Editing a nanobody against a dienelactone hydrolase family protein

Target, from Actinomycetes: DCPAAVDGPVALVGYCMGAQLALYTAGTHPDRVAAVAGFHGARLATDLPDSPHLLADRITAEVYFGQAENDSAKELERLEKALSEAGVRHRCEVYPGTQHGYTQADTSAYDEEGDRRHRAAMLDLLSRTFRQQSR

Starting nanobody: QVQLQESGGGLVQPGGSLRLSCAASGTTLRLIQMGWYRQAPGKERELVASIYDDDDALYAESVEGRFTISRDNVKNTLYLQMNSLKPEDTAMYYCRDKRYGSWGQGTQVTVSS

Co-folded model of the target and the binder:
């Protein structure tokens, strides 16, 4: 046996393109990824064959997305449908009044309430994910 | 490689009950995220219920309150208790092991007077 390979489930947190990557990684490594939190994510559910929503039937992670109001609502609806049909535990929200990049304090996109909400959601997901595994 | 075998289907009258079983074999009996799906003739396969590694469950709206998913991790067996069955529940029912992507062969449930 290889104990190091067995005992290390991870959570992935991604922003913008990083959210796409986090979701994709959860689909390609379902035995390693326990949770995904994505924020103002891009290209989550495109028409391209490598779009991460197409991997929903492989995802065992719990998935959370906190999307900006100006992110694609159509892609979010497609992602949510794929996750629901695949039985993925998930919650996808649109943060009112925000725009893409709302977590980036040094930009004009920054939104203090959105930033606080995203941190709270991320910590809630991580707490639930790893509290059950701490035994 | 995981092998899944469903059983417990059959013909039942509206309002009746059935209990489906799905026995898993061919691999270790650890934390299996599993689900039940169904496919009626001419329709796409749809999720019926999922069970997660903490035994929390999710149900399709059409079956909530009538169906119960459960499992026995020692036996690596998944169950679906189906109560108050309706003709609309008629379908081939499949279990799935989401960790390895395996599907069972299916068991037919027919609800007809």
């Amino acid at each position: 046996d290889c104990p190091a390979a067995v005992d290390g489930p991870v959570a992935l947190v991604g922003y913008c393109m990083g959210a796409q990557l986090a979701l994709y990684t959860a689909g390609t490594h379902p035995d390693r990824v326990a949770a995904v939190a994505g924020f103002h994510g891009a290209r989550l559910a495109t028409d391209l064959p490598d779009s991460p929503h197409l991997l929903a039937d492989r995802i065992t992670a719990e998935v959370y997305f906190g999307q900006a109001e100006n992110d694609s609502a159509k892609e979010l609806e497609r992602l949510e449908k794929a996750l629901s049909e695949a039985g993925v535990r998930h919650r996808c929200e649109v943060y009112p009044g925000t725009q893409h990049g709302y977590t980036q304090a040094d930009t004009s996109a920054y939104d203090e309430e959105g930033d606080r909400r995203h941190r709270a959601a991320m910590l809630d997901l991580l707490s639930r994910t790893f509290r059950q595994q701490s035994r | 490689q995981v092998q899944l075998q469903e059983s417990g289907g059959g013909l039942v009258q509206p309002g009746g009950s059935l209990r489906l079983s799905c026995a898993a074999s061919g691999t270790t009996l650890r934390l299996i995220q599993m689900g039940w799906y169904r496919q009626a003739p001419g329709k796409e396969r749809e999720l019926v219920a999922s069970i997660y590694d903490d035994d929390d469950a999710l149900y399709a709206e059409s079956v909530e309150g009538r169906f119960t998913i459960s499992r026995d991790n020692v036996k690596n067996t998944l169950y679906l208790q189906m109560n108050s069955l309706k003709p609309e529940d008629t379908a081939m029912y499949y279990c799935r092991d989401k960790r390895y992507g395996s599907w069972g062969q299916g068991t037919q449930v027919t609800v007809s007077s």

The site spans the target's Pro30 and Asp31, the stretch from Ala56 to Thr60, a helix end and loop from Ser84 to Arg89, and nearby Gln132. Initially, the nanobody's CDR1 meets Thr60, CDR2 meets Gly87 and Arg89, and CDR3 meets Asp57, Ile59 and Ala86. Numbering is sequential along each chain.

All structures and binding effects here are computed from models, not measured. Each mutant is built on and compared with the reference, the best design so far.

1. R99L is expected to help. In CDR3, Arg99 only grazes the target's Thr60, whereas leucine rests against target Pro30 and Asp31. The binder's Ile32 also settles against Thr60, although its Arg96 loses a backbone hydrogen bond. A compact nonpolar side chain probably suits the proline ring better than a long charged one. This mutant becomes the reference.

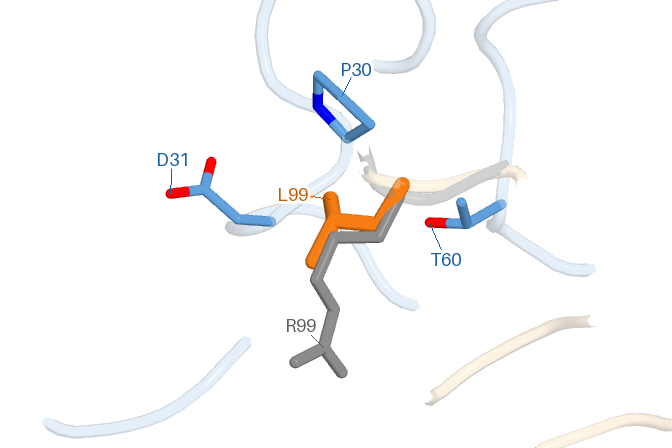
R99L beside target Pro30, Asp31 and Thr60, with the old side chain gray, the new one orange and target residues blue. Only one of the repeated predictions is pictured each time, with dashes for its possible hydrogen bonds; the text goes by what most predictions agree on, which may be fewer bonds.

2. With D53N/L58Y/K98R, predicted binding is greatly reduced, and the nanobody cannot be placed reliably. Asp53 and Leu58 in CDR2 make only glancing contacts in the reference, but Lys98 in CDR3 hydrogen-bonds to the target backbone at Ala56, Ile59 and Ala86. Arginine's broader tip may fit there poorly, though none of the edits is isolated. All are dropped.

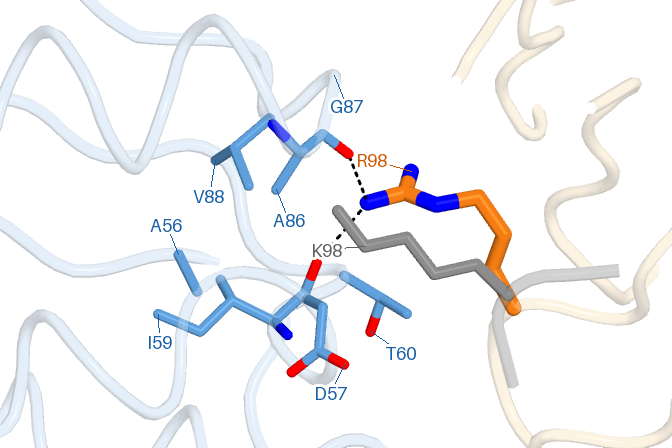
K98R with target Ala56, Asp57, Ile59 and Ala86.

3. D54L is expected to hurt. Asp54 in CDR2 forms a salt bridge with the target's Arg89; leucine gives this up and lies against target Arg135. The binder's Ile32 also leaves Thr60, and new hydrogen bonds from CDR3 do not compensate. A bulky nonpolar group may be ill suited to these charged surroundings. Asp54 stays.

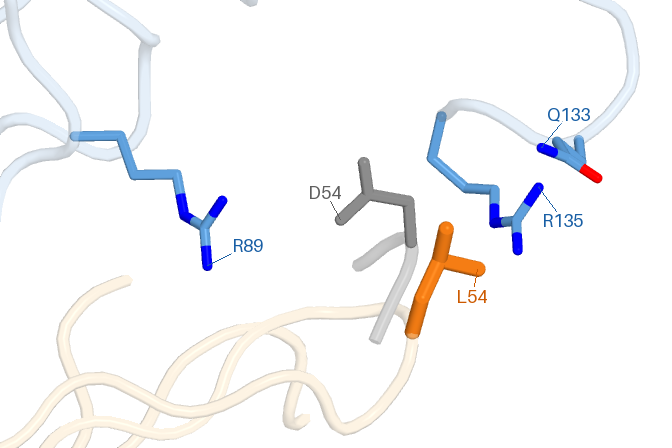
D54L with target Arg89, Gln133 and Arg135.

4. R30L sharply reduces predicted binding and leaves the docking uncertain. Arg30 in CDR1 only brushes the target's Asp31, so its contacts do not explain an effect this large. Its positive charge may attract that aspartate from a distance, which leucine cannot do. The reference keeps Arg30.

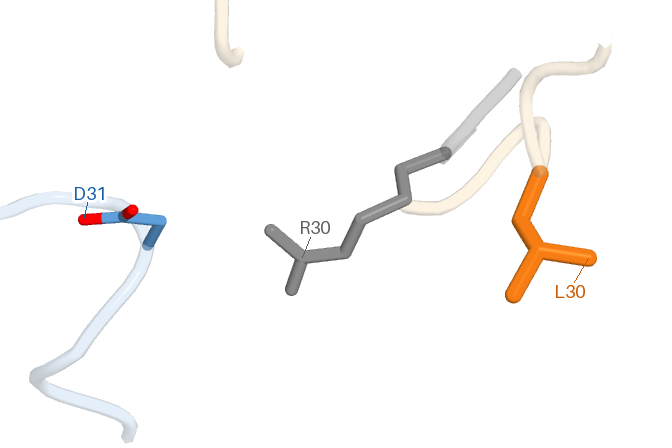
R30L laid onto the earlier design's pose, beside target Asp31.

5. D54R leaves predicted binding about unchanged. The salt bridge to target Arg89 gives way to one with target Glu62, and the new arginine lies along target Arg128 and hydrogen-bonds to its backbone. However, it sits near the positive charges of both target arginines, and the binder's Ile32 loses Thr60. Gains and costs appear to cancel, and the edit is not kept.

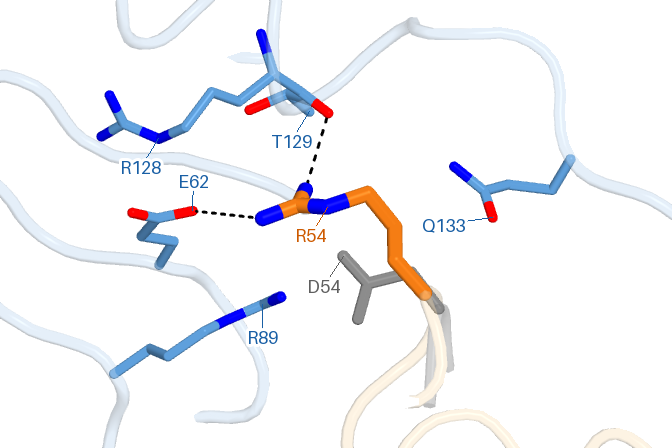
D54R with target Glu62, Arg89 and Arg128.

6. Predicted binding is reduced by Y52Q. Tyr52 in CDR2 hydrogen-bonds to the backbone of target Gly87 and leans on Arg89, and glutamine does both too. The difference may lie in the ring, since a flat aromatic face supports an arginine better than a flexible amide does. The edit is discarded.

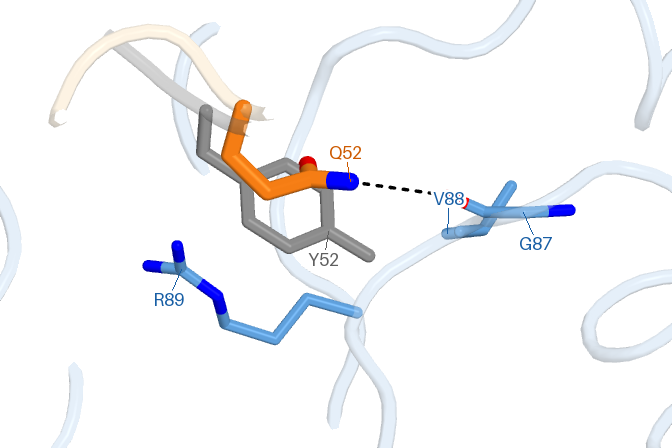
Y52Q with target Gly87, Val88 and Arg89.

7. K98S is expected to hurt badly, and no dependable complex emerges. Lys98 lies along the target's Asp57 while hydrogen-bonding to the backbone of Ala56, Ile59 and Ala86. Serine is uncharged and probably far too short to tie these two target segments together. This single edit points to Lys98 as an anchor, and the lysine remains.

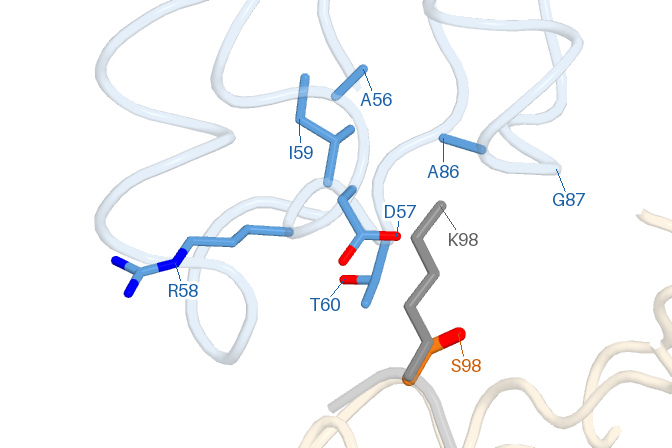
K98S laid onto the earlier design's pose, with target Ala56, Asp57, Ile59 and Ala86.

8. Y100H improves predicted binding. Tyr100 in CDR3 has no lasting target contact, and histidine only skims target Arg58. The backbone of the binder's Leu99 gains a hydrogen bond to Arg58, while its Arg96 comes near that same positive charge. The smaller ring may let the loop settle differently, but the contacts give no clear explanation. His100 joins the reference.

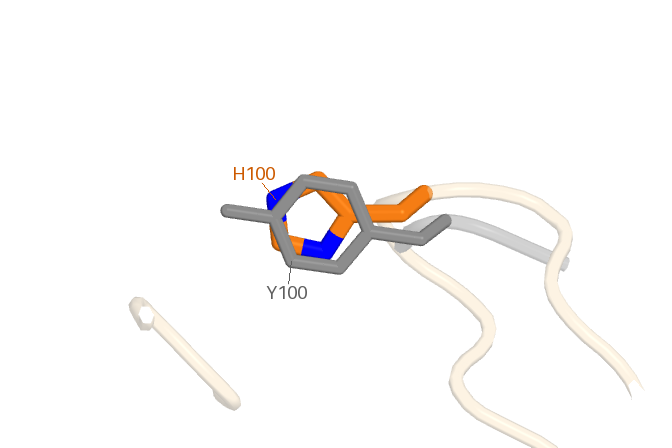
Y100H, with no target residue close enough to be drawn.

9. Y52F is expected to help. Removing the hydroxyl costs the hydrogen bond to target Gly87, but the ring still rests on Arg89, and the binder's Leu58 now contacts both residues. Glutamine kept that hydrogen bond and fared worse than tyrosine, so the aromatic ring seems to be what matters. Phe52 is carried forward.

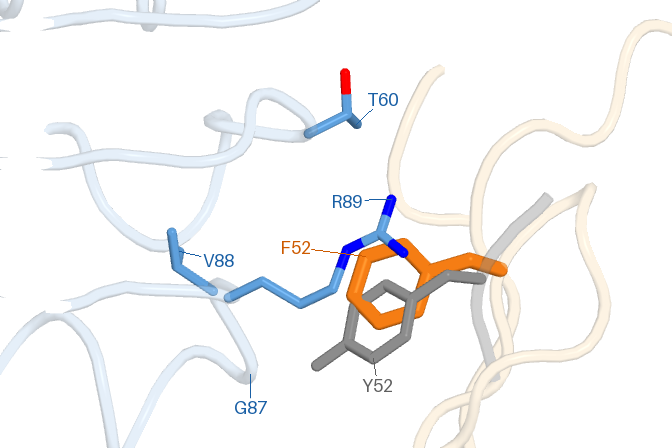
Y52F with target Thr60, Gly87, Val88 and Arg89.

10. For D54E, predicted binding falls steeply, and the nanobody's position becomes unreliable. Asp54 pairs with target Arg89 and, in this reference, also touches Gln132. Glutamate keeps the charge and adds just one methylene. Length alone is a poor explanation, because the longer arginine is tolerated, so the cause is unclear. The reference stands.

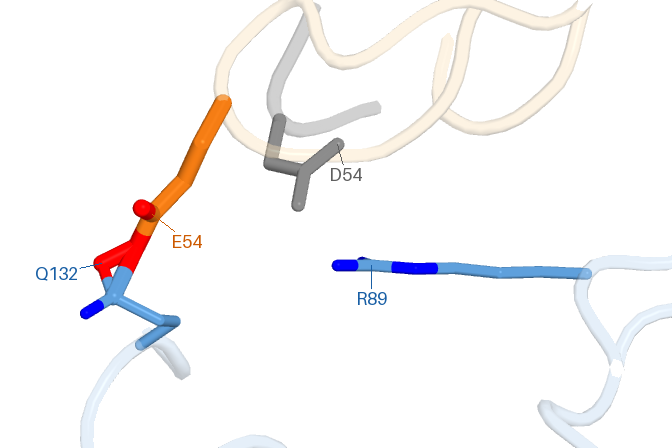
D54E with target Arg89 and Gln132.

11. I32Y reduces predicted binding. Ile32 in CDR1 sits against the target's Thr60, whereas tyrosine finds no stable partner. The binder's Gln33 switches from target Gly87 to Thr60, and its Lys98 loses contact with target Ala56 and Ile59's side of the site loosens. The large ring probably fits poorly and disturbs its neighbors. Ile32 is retained.

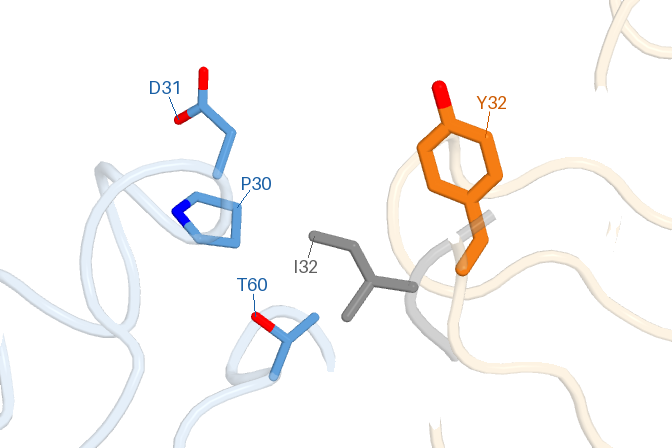
I32Y with target Pro30, Asp31 and Thr60.

12. L29V/L58Q/L99R is expected to hurt considerably. Position 29 in CDR1 has no steady contact either way. Gln58 exchanges leucine's close fit against target Gly87 and Arg89 for glancing contacts, and Arg99 gives up target Pro30 and Asp31. Undoing the first mutant's edit plausibly contributes, but the shares cannot be separated. None of these edits is kept.

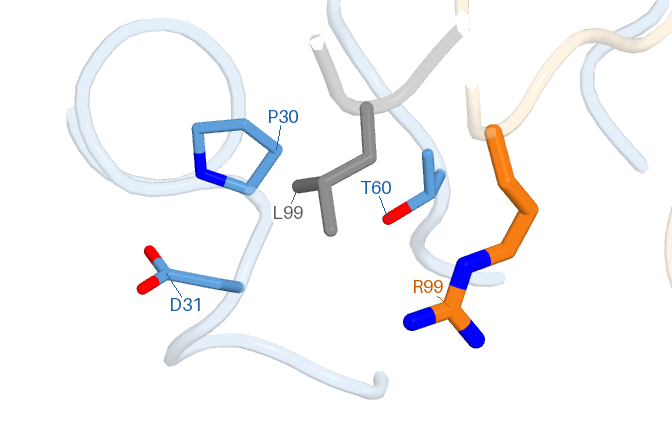
L99R with target Pro30, Asp31 and Thr60.

13. Predicted binding is much reduced with Q33T/D53L/D56W. Thr33 in CDR1 lacks glutamine's hydrogen bond to the backbone of target Gly87. In CDR2, Leu53 gains contact with target Gln132, while Trp56 lies against target Arg89 but forfeits aspartate's salt bridge. The binder's Lys98 also loses its bond to target Ala56. The new nonpolar contacts seem not to repay the polar losses, though no single edit can be blamed. All are rejected.

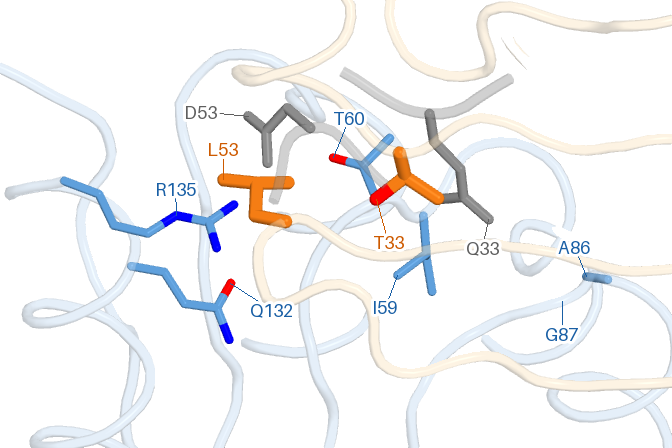
Q33T and D53L with target Thr60, Gly87 and Gln132.

14. T28I/D54T/G101N is expected to help. Position 28 in CDR1 makes no steady contact before or after. Thr54 still touches target Gln132 without the salt bridge to Arg89, so that bridge is apparently dispensable. In CDR3, Asn101 reaches target Arg58, where glycine had no regular contact. The binder's Arg96 gains a hydrogen bond to the backbone of target Asp57, and the backbone of Lys98 gains one to Arg58. The credit cannot be divided, and all three edits enter the reference.

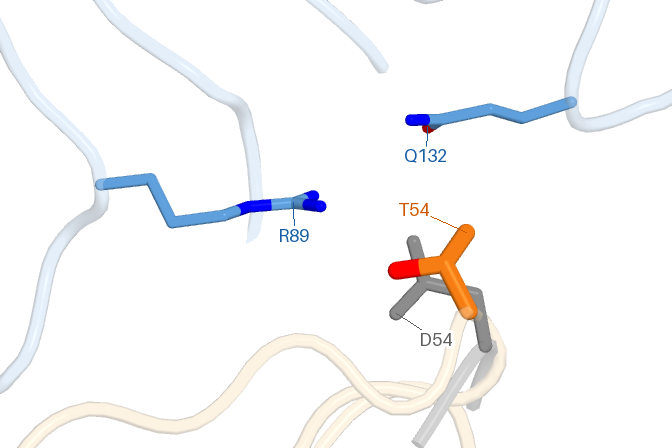
D54T with target Arg89 and Gln132.

15. D55G leaves predicted binding essentially unchanged. Neither aspartate nor glycine at this CDR2 position contacts the target consistently, and the only addition is a contact between the binder's Lys98 and target Arg58. The side chain seems to contribute little, and Asp55 stays.

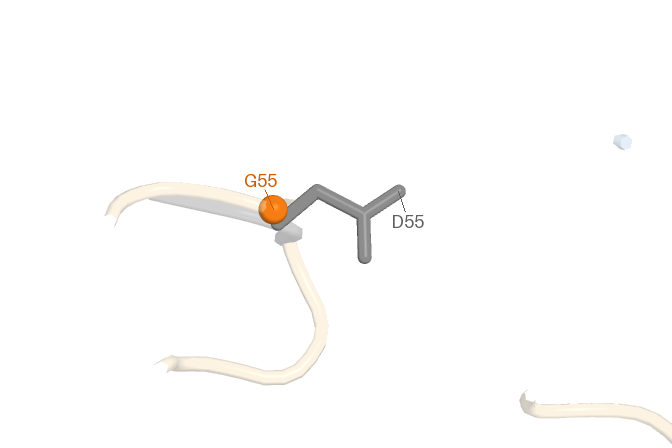
D55G, with no target residue near enough to be drawn.

16. With L58I, predicted binding is about the same. Leu58 in CDR2 rests against target Gly87, and isoleucine keeps that contact while also reaching Arg89. Their similar size and nonpolar character probably make them interchangeable here. The edit is not adopted.

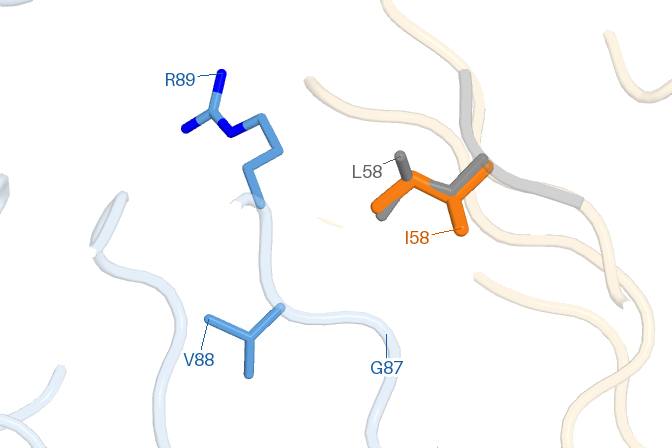
L58I with target Gly87, Val88 and Arg89.

The best design is mutant 14, carrying T28I/Y52F/D54T/R99L/Y100H/G101N. Its interface is modelled with confidence, and its predicted binding is greatly improved over the start.

Final nanobody: QVQLQESGGGLVQPGGSLRLSCAASGTILRLIQMGWYRQAPGKERELVASIFDTDDALYAESVEGRFTISRDNVKNTLYLQMNSLKPEDTAMYYCRDKLHNSWGQGTQVTVSS

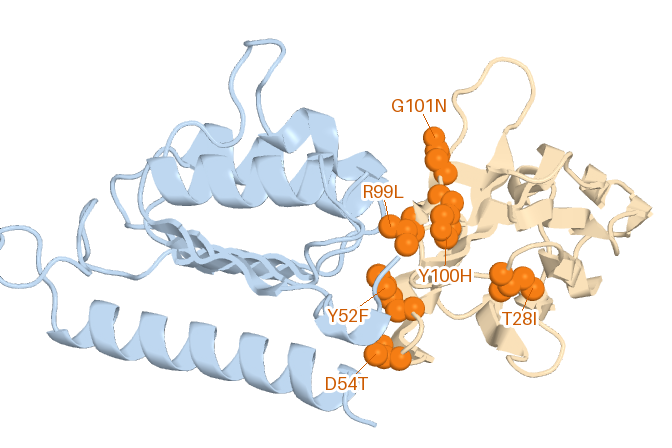
The final complex, with the target pale blue, the binder pale orange and side chains that differ from the start as orange spheres.

Against this target, the predictions favor a CDR3 anchored by Lys98, which hydrogen-bonds to the target backbone at Ile59 and Ala86. Around it, they favor nonpolar Leu99 against target Pro30, Asp31 and Thr60, and histidine over tyrosine at 100. Arg96 pairs with target Asp57 and Asn101 meets target Arg58, though neither is tested alone.

In CDR1, they favor keeping Ile32 and Arg30, which in the final model hydrogen-bonds to the backbone of target Asp31. In CDR2, they favor an aromatic ring at 52, preferably phenylalanine, against target Arg89, and leucine or isoleucine at 58 against Gly87. Position 54 need not be acidic. The binder's Gln33 and Asp56 supply polar links to target Gly87 and Arg89, but the evidence for keeping them comes only from a combined mutant.

The predictions disfavor shortening Lys98, restoring arginine at 99, and placing leucine at 30, tyrosine at 32, glutamine at 52, or leucine or glutamate at 54.